# Mutating a nanobody against a glycosyl transferase domain

The starting design is a nanobody that lies against helices and loops of its target, using framework residues as well as all three CDRs. The target is a glycosyl transferase family 28 C-terminal domain-containing protein from Propionibacteriaceae.

Target sequence: MRTDIVCTIGTDHHQFGRLLDWLDDWLEAHPQYRATTLVQHGQSRPSRLARNQSFMPWAELVEMMANCQVVITHAGPASLFEARAAGHLPICVPRDPGLEEIVDAHQQRFARLLARDELVALCENRADFEAALNRFVTDPASQVVEYDQNRVARTVANLDTIMAEFAAKRTRRRR

Starting nanobody: QVQLQESGGGLVQPGGSLRLSCAASGTDVSLYRMGWYRQAPGKERELVASITPKSNAVYAESVEGRFTISRDNVKNTLYLQMNSLKPEDTAMYYCRDNRKSSWGQGTQVTVSS

The two are predicted to dock like this:
Amino acid sequence: MRTDIVCTIGTDHHQFGRLLDWLDDWLEAHPQYRATTLVQHGQSRPSRLARNQSFMPWAELVEMMANCQVVITHAGPASLFEARAAGHLPICVPRDPGLEEIVDAHQQRFARLLARDELVALCENRADFEAALNRFVTDPASQVVEYDQNRVARTVANLDTIMAEFAAKRTRRRR
Amino acid sequence: QVQLQESGGGLVQPGGSLRLSCAASGTDVSLYRMGWYRQAPGKERELVASITPKSNAVYAESVEGRFTISRDNVKNTLYLQMNSLKPEDTAMYYCRDNRKSSWGQGTQVTVSS
């Protein structure tokens, strides 16, 4: 069975129903992709329309990414960088602490850093998500990327700096 | 050590055909996403076609229906069959394992009336 779309939202205990709702609504309008979309949903509820797997060994997820056409993921570094290594520009929907999807804004900050370097297709609202997914399924070549180790190294260096500045700001505010 | 050697380019008339080959050593063409890219003078390099380990292929809109990417796992070789060639297809063509950071020498395709 061919898998065209792989969506992984990690294993965080917080629900990520917002992304699942966006994907389900899109699949409602695109029934041809329902049987070929796989959602690894962790501790969140499953997708109503896609194929679901709550937990998947990392090696299996890597194989699915290597052979699919589109990767949708939260802003987990392992998932994002593996999607790029498999040749995808991932659709990245970061978890939002204001919606109780995660404890702080680290996913949003990371995703926005990656988007500045054009390493992800950042989607922070439904309209951007639907536009990116529509574009990538109608023109799959548009989401194929080269693995660029120098861009990955630069992004990691920037993340370290941003996380250090974030920690420093928190410390000063709590004194 | 991974090496990719492109060949099969040449001069052809519009409407003609060519088959490009990419012989691989030090890697297996079935392990990772493989692709054909091209670069015309004064332009950025662009993806032409890509193929996954399970042979799912995607194409740039400009070549869809005219070009076919394939591979022969026995010969460890990636191919690009190019039909109905146009002057706009004139470029240096490169193959690439998407995990490799460097480019090979390429093979020149020239479509001229």

All structures and outcomes here are computed predictions, not experimental measurements. Numbering runs sequentially along each chain, with no antibody scheme.

In CDR2, Thr52, Pro53, Lys54 and Asn56 gather around target Asn67, and Lys54 forms a salt bridge with target Glu63. The nanobody's Arg33, Leu47, Ser50 and Val58 cover a nonpolar target patch of Pro140, Ala141 and Val144, while its Tyr37, Arg96 and Trp103 surround target Glu146. From CDR3, Asn98 and Arg99 reach target Ala85.

## P53F

P53F is predicted to weaken binding sharply. The CDR2 proline rests against target Asn67, and with phenylalanine there the nanobody has no reliable placement. The loop may need proline's rigidity, or lack room for a large side chain.

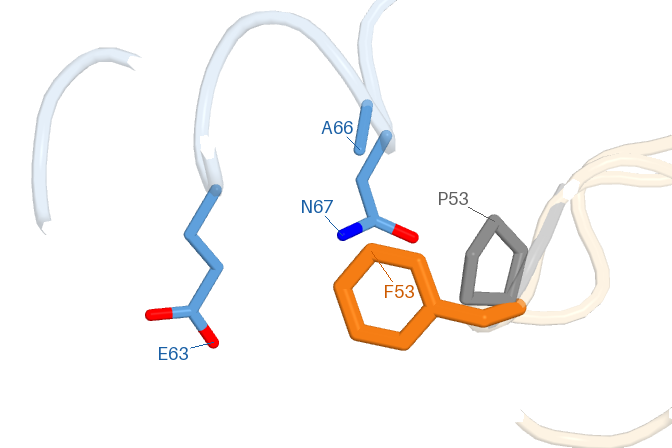
P53F laid onto the earlier pose near target Glu63, Ala66 and Asn67, with the old side chain gray, the new one orange and target residues blue. These views use one predicted model apiece and draw its polar contacts as dashes; the text goes by what most predictions agree on, which may be fewer bonds.

## S50G

S50G is predicted to be strongly deleterious. Glycine removes the small CDR2 side chain that meets target Val144, and the pose becomes uncertain. Lost packing and a looser backbone could both contribute.

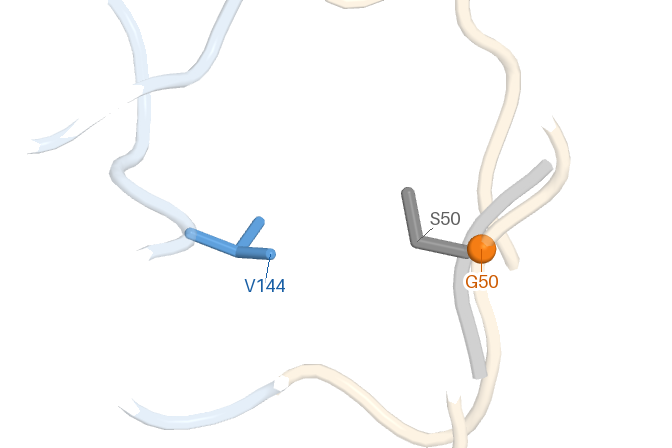
S50G beside target Val144.

## P53R + V58I + K100Y

Together, P53R + V58I + K100Y are predicted to impair binding severely. Nanobody Pro53 and Val58 contact target Asn67 and Pro140 respectively, while Lys100 has no steady partner. Without a dependable mutant pose, the blame cannot be divided.

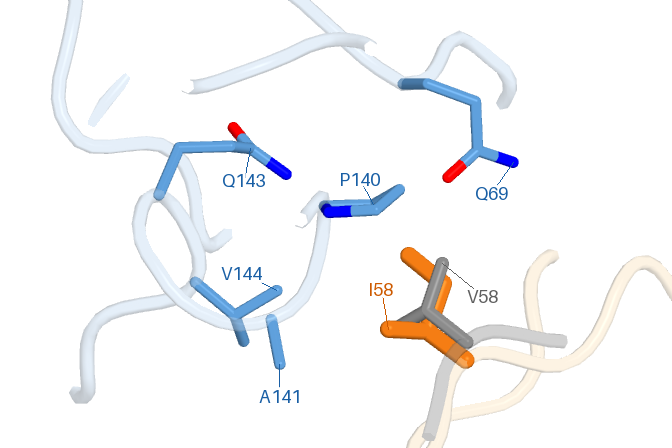
V58I near target Pro140, Ala141 and Val144.

## S50T + N56S + R99S

Much weaker binding is predicted for S50T + N56S + R99S. The original side chains meet target Val144, the Asn67 backbone and Ala85, so three separate parts of the interface change at once. No convincing pose remains to show which matters most.

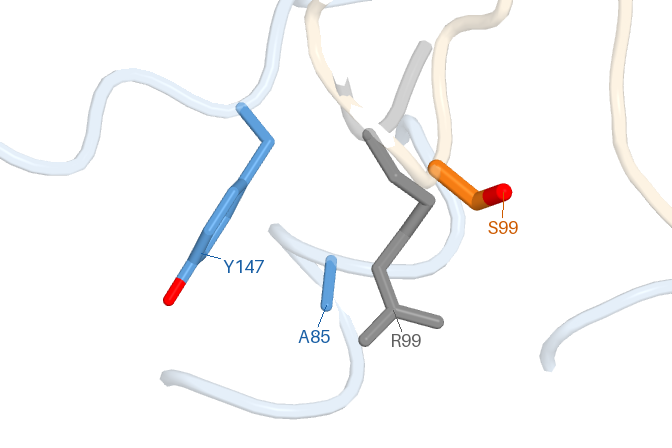
R99S laid onto the earlier pose near target Ala85 and Tyr147.

## V58R

V58R is predicted to be highly deleterious. The CDR2 valine makes a hydrophobic contact with target Pro140. A long, charged arginine probably suits this nonpolar patch poorly, though the mutant's placement is too uncertain to confirm that.

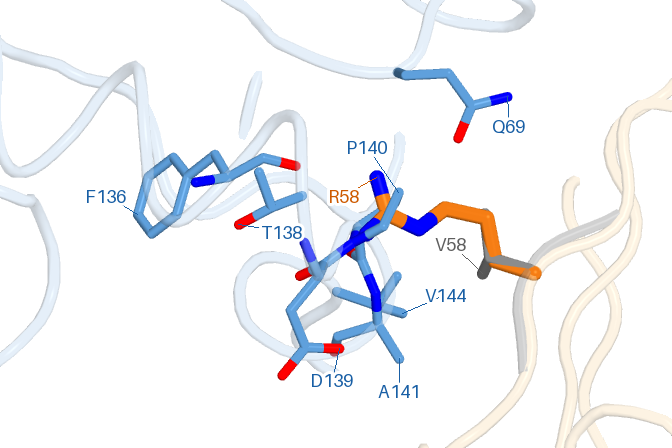
V58R superimposed on the earlier pose near target Pro140, Ala141 and Val144.

## N98G

N98G is predicted to weaken binding, though less drastically. Nanobody Asn98 hydrogen-bonds to the target backbone at Ala85 through its side chain and at Tyr147 through its main chain. Glycine cannot make the first bond and may loosen CDR3, which could explain the ill-defined pose.

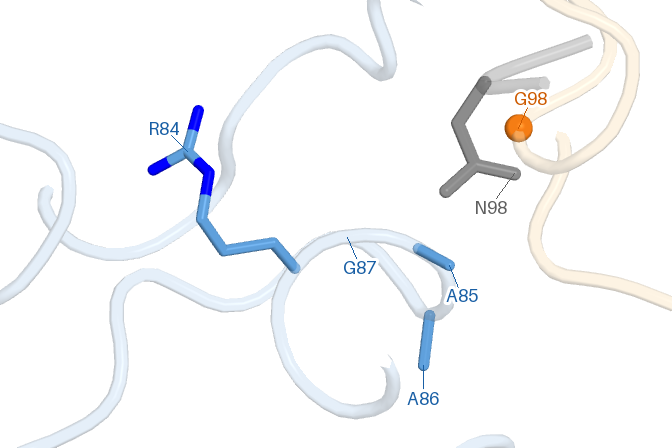
N98G beside target Arg84, Ala85, Ala86 and Gly87.

## Y59I + R96N + R99D

The mutant Y59I + R96N + R99D is predicted to impair binding greatly. Nanobody Tyr59 only grazes the target, but Arg96 pairs with target Glu146 and Arg99 leans on target Ala85. Making CDR3 more negative near an acidic surface may be costly, although there is no trustworthy pose to check.

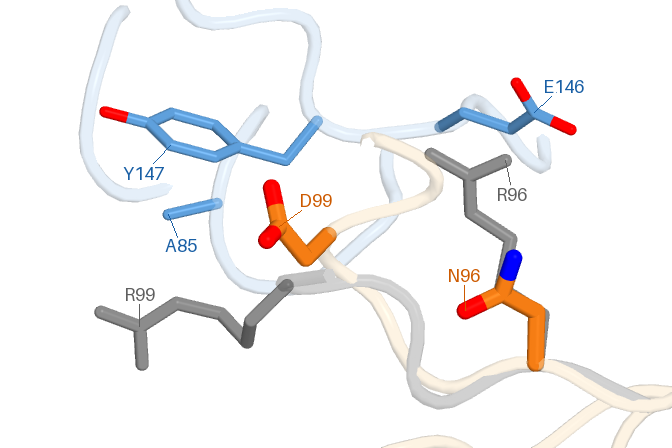
R99D and R96N laid onto the earlier pose near target Ala85, Glu146 and Tyr147.

## T52P

T52P is predicted to strengthen binding greatly, and this mutant becomes the current lead. Threonine sits against target Asn67, whereas proline only brushes it and Ala66. The hydrogen bond to the Asn67 backbone passes from nanobody Asn56 to Ser55. Framework Arg45 takes over the salt bridge to target Glu146 from Arg96, which now bonds to the backbone of target Tyr147. The benefit therefore seems indirect, perhaps from a reshaped CDR2 that reseats the nanobody.

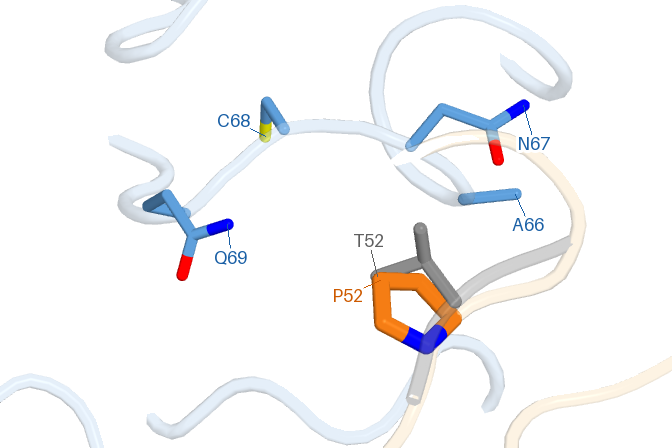
T52P near target Ala66, Asn67, Cys68 and Gln69.

## S50Y

Added to the T52P lead, S50Y is predicted to be strongly deleterious. A bulky ring replaces the serine against target Val144, and the nanobody loses its well-defined placement. Since glycine also fares badly, this position appears to tolerate only a narrow range of sizes.

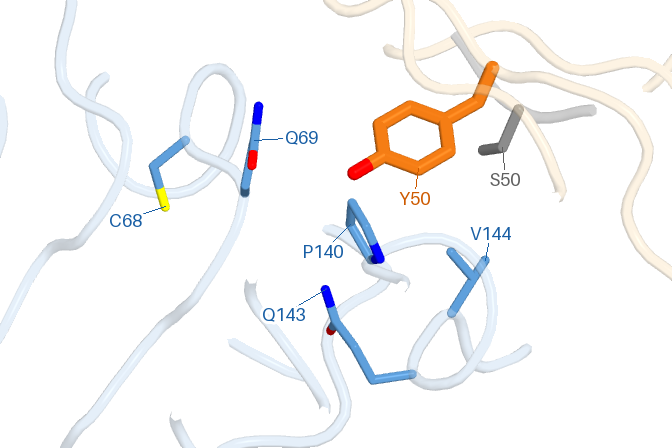
S50Y near target Gln69, Pro140 and Val144.

## N98L

With N98L, predicted binding weakens sharply. In the current lead, Asn98 hydrogen-bonds to the backbone of target Ala85 and Tyr147, but leucine manages only a main-chain bond to Tyr147. Among other shifts, the salt bridge to target Glu146 returns from nanobody Arg45 to Arg96. Leucine is close to asparagine in size, so the polar amide is probably what counts.

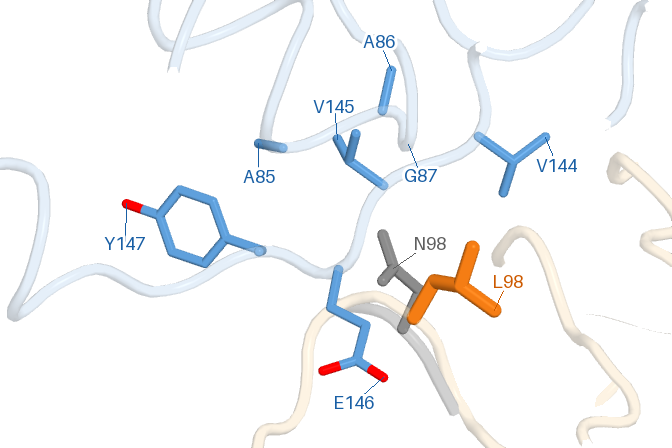
N98L near target Ala85, Glu146 and Tyr147.

## S50L + P52N + S55H

S50L + P52N + S55H is predicted to impair binding severely. It enlarges the side chain facing target Val144, removes the new proline and replaces the serine bonded to the backbone of target Asn67. The pose is unresolved, and any of the three could be responsible.

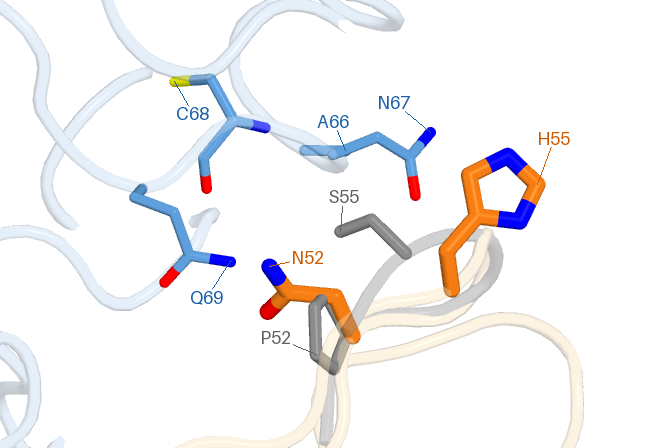
S55H and P52N laid onto the earlier pose near target Ala66, Asn67 and Gln69.

## P52T + N56Y + R96I

P52T + N56Y + R96I is predicted to improve binding and becomes the current lead. Restored Thr52 hydrogen-bonds to target Asn67, and Pro53 settles against target Ala66 and Asn67. Where nanobody Asn56 only skims target Arg2, tyrosine lies against both Arg2 and Asn67.

Ile96 has no steady contact, giving up those with target Glu146 and Tyr147, and nanobody Ser50 and Ser55 also lose their contacts with Val144 and Asn67. Closer CDR2 packing plausibly outweighs these losses, but no single mutation can be credited.

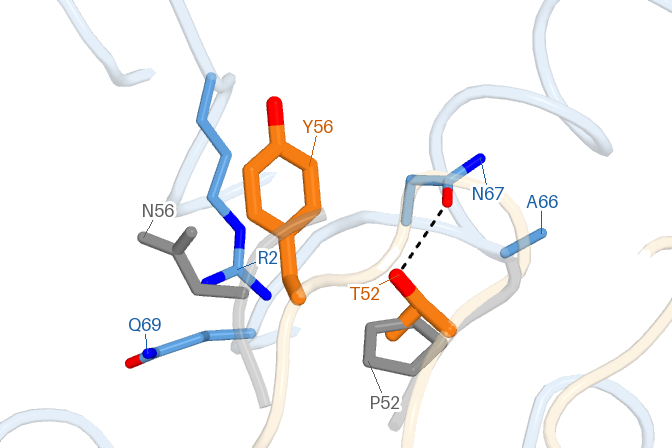
P52T and N56Y near target Arg2, Ala66 and Asn67.

## Y56R

Y56R is predicted to be neutral, so the current lead keeps tyrosine. Arginine forms a salt bridge with target Asp4, bonds to the backbone of target Thr3 and Asn67, and lies along Arg2, Cys68 and Gln69. Its positive charge close to target Arg2 may cancel those gains.

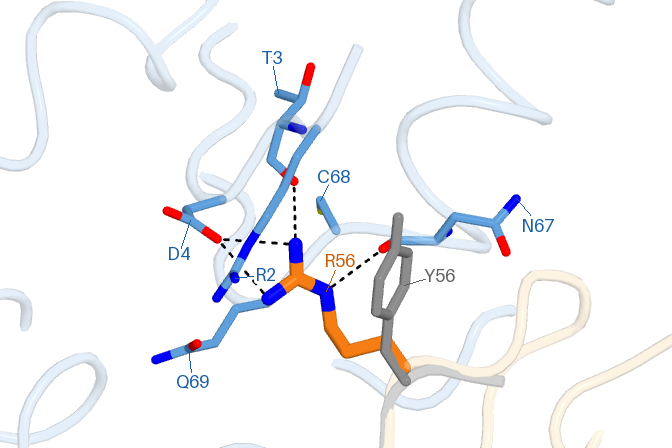
Y56R among target Arg2, Thr3, Asp4 and Asn67.

## A57P

A57P is predicted to be beneficial and joins the current lead. Neither residue touches the target steadily, so contacts do not explain the gain. Proline may stiffen CDR2 between Tyr56 and Val58, both of which do make contact.

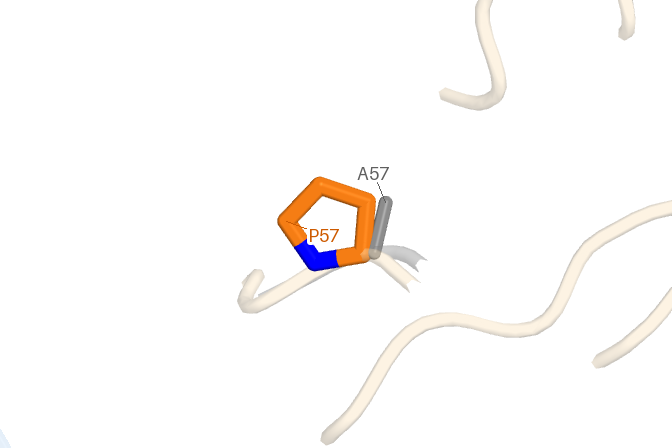
A57P, with no target residue close enough to be drawn.

## Y56S

Y56S is predicted to weaken binding greatly. Serine loses the ring's packing against target Arg2 and Asn67 and scarcely reaches target Gln69. Nanobody Thr52 also loses its hydrogen bond to Asn67. Given that arginine is tolerated, reach and contact area seem more important here than aromaticity.

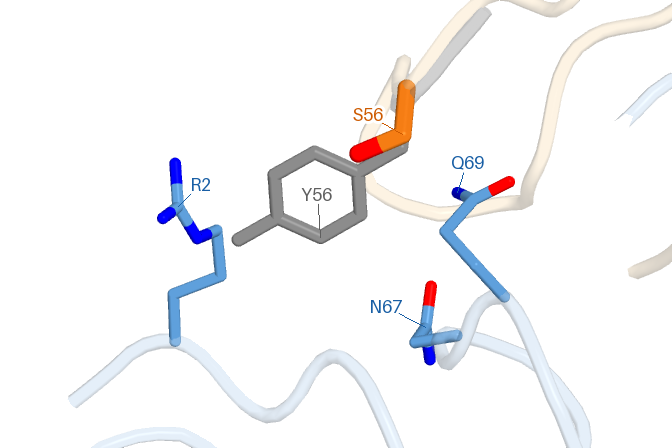
Y56S near target Arg2, Asn67 and Gln69.

## R99Y

A large impairment of binding is predicted for R99Y. In the current lead, Arg99 forms a salt bridge with target Glu82, rests on Ala85 and bonds through its backbone to Gln149. Tyrosine contacts target Ala85 and Tyr147 but loses both polar links. Nanobody Asn98 also trades its two hydrogen bonds for one to target Val145, and Tyr37 leaves target Glu146, so the damage probably extends beyond the lost charge.

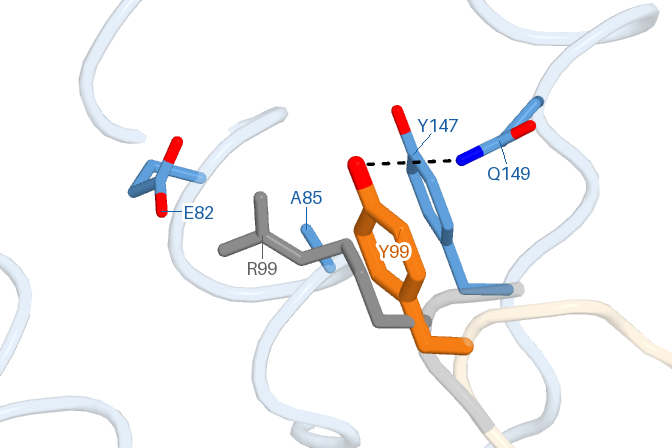
R99Y near target Glu82, Ala85, Tyr147 and Gln149.

## Y56W + R99K + S101D

Y56W + R99K + S101D is predicted to be highly deleterious. Tryptophan retains contact with target Arg2 but not Asn67. Lysine preserves the salt bridge to target Glu82 while losing Ala85 and Gln149. Aspartate touches target Tyr147 without serine's hydrogen bond to its backbone. Each replacement gives something up, and their costs cannot be separated.

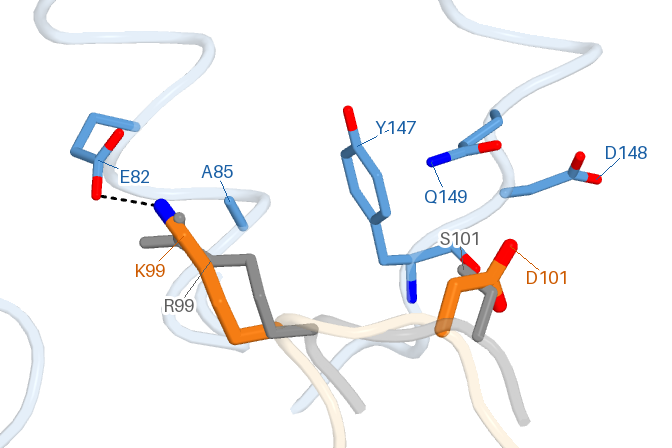
R99K and S101D near target Glu82, Tyr147 and Asp148.

## The final design: N56Y + A57P + R96I

The best design carries N56Y + A57P + R96I, with position 52 back to threonine. Its interface is confidently modelled, and it is predicted to bind far more strongly than the start.

Final nanobody: QVQLQESGGGLVQPGGSLRLSCAASGTDVSLYRMGWYRQAPGKERELVASITPKSYPVYAESVEGRFTISRDNVKNTLYLQMNSLKPEDTAMYYCIDNRKSSWGQGTQVTVSS

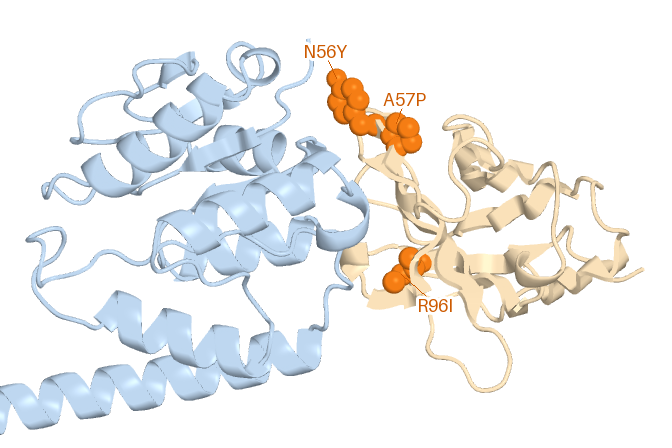
The final complex, with the target pale blue, the nanobody pale orange and side chains that differ from the start as orange spheres.

## What this target wants from a binder

The predictions favor a CDR2 fitted closely around target Asn67: Thr52 for hydrogen bonding, Pro53 for packing, Lys54 to pair with target Glu63, and a far-reaching tyrosine or arginine at 56. Proline at 57 helps without a steady contact.

In CDR3 they favor Asn98 and Ser101, whose polar groups bond to the target backbone, and Arg99 opposite target Glu82. Position 96 need not be charged in the final arrangement, where framework Tyr37, Arg45 and Trp103 hold target Glu146. Nanobody Arg33 and the hydrophobic Leu47 and Val58 cover the patch around target Val144.

The predictions argue against phenylalanine at nanobody position 53, glycine or tyrosine at 50, arginine at 58, shrinking 56 to serine, removing the amide at 98, and exchanging Arg99 for tyrosine.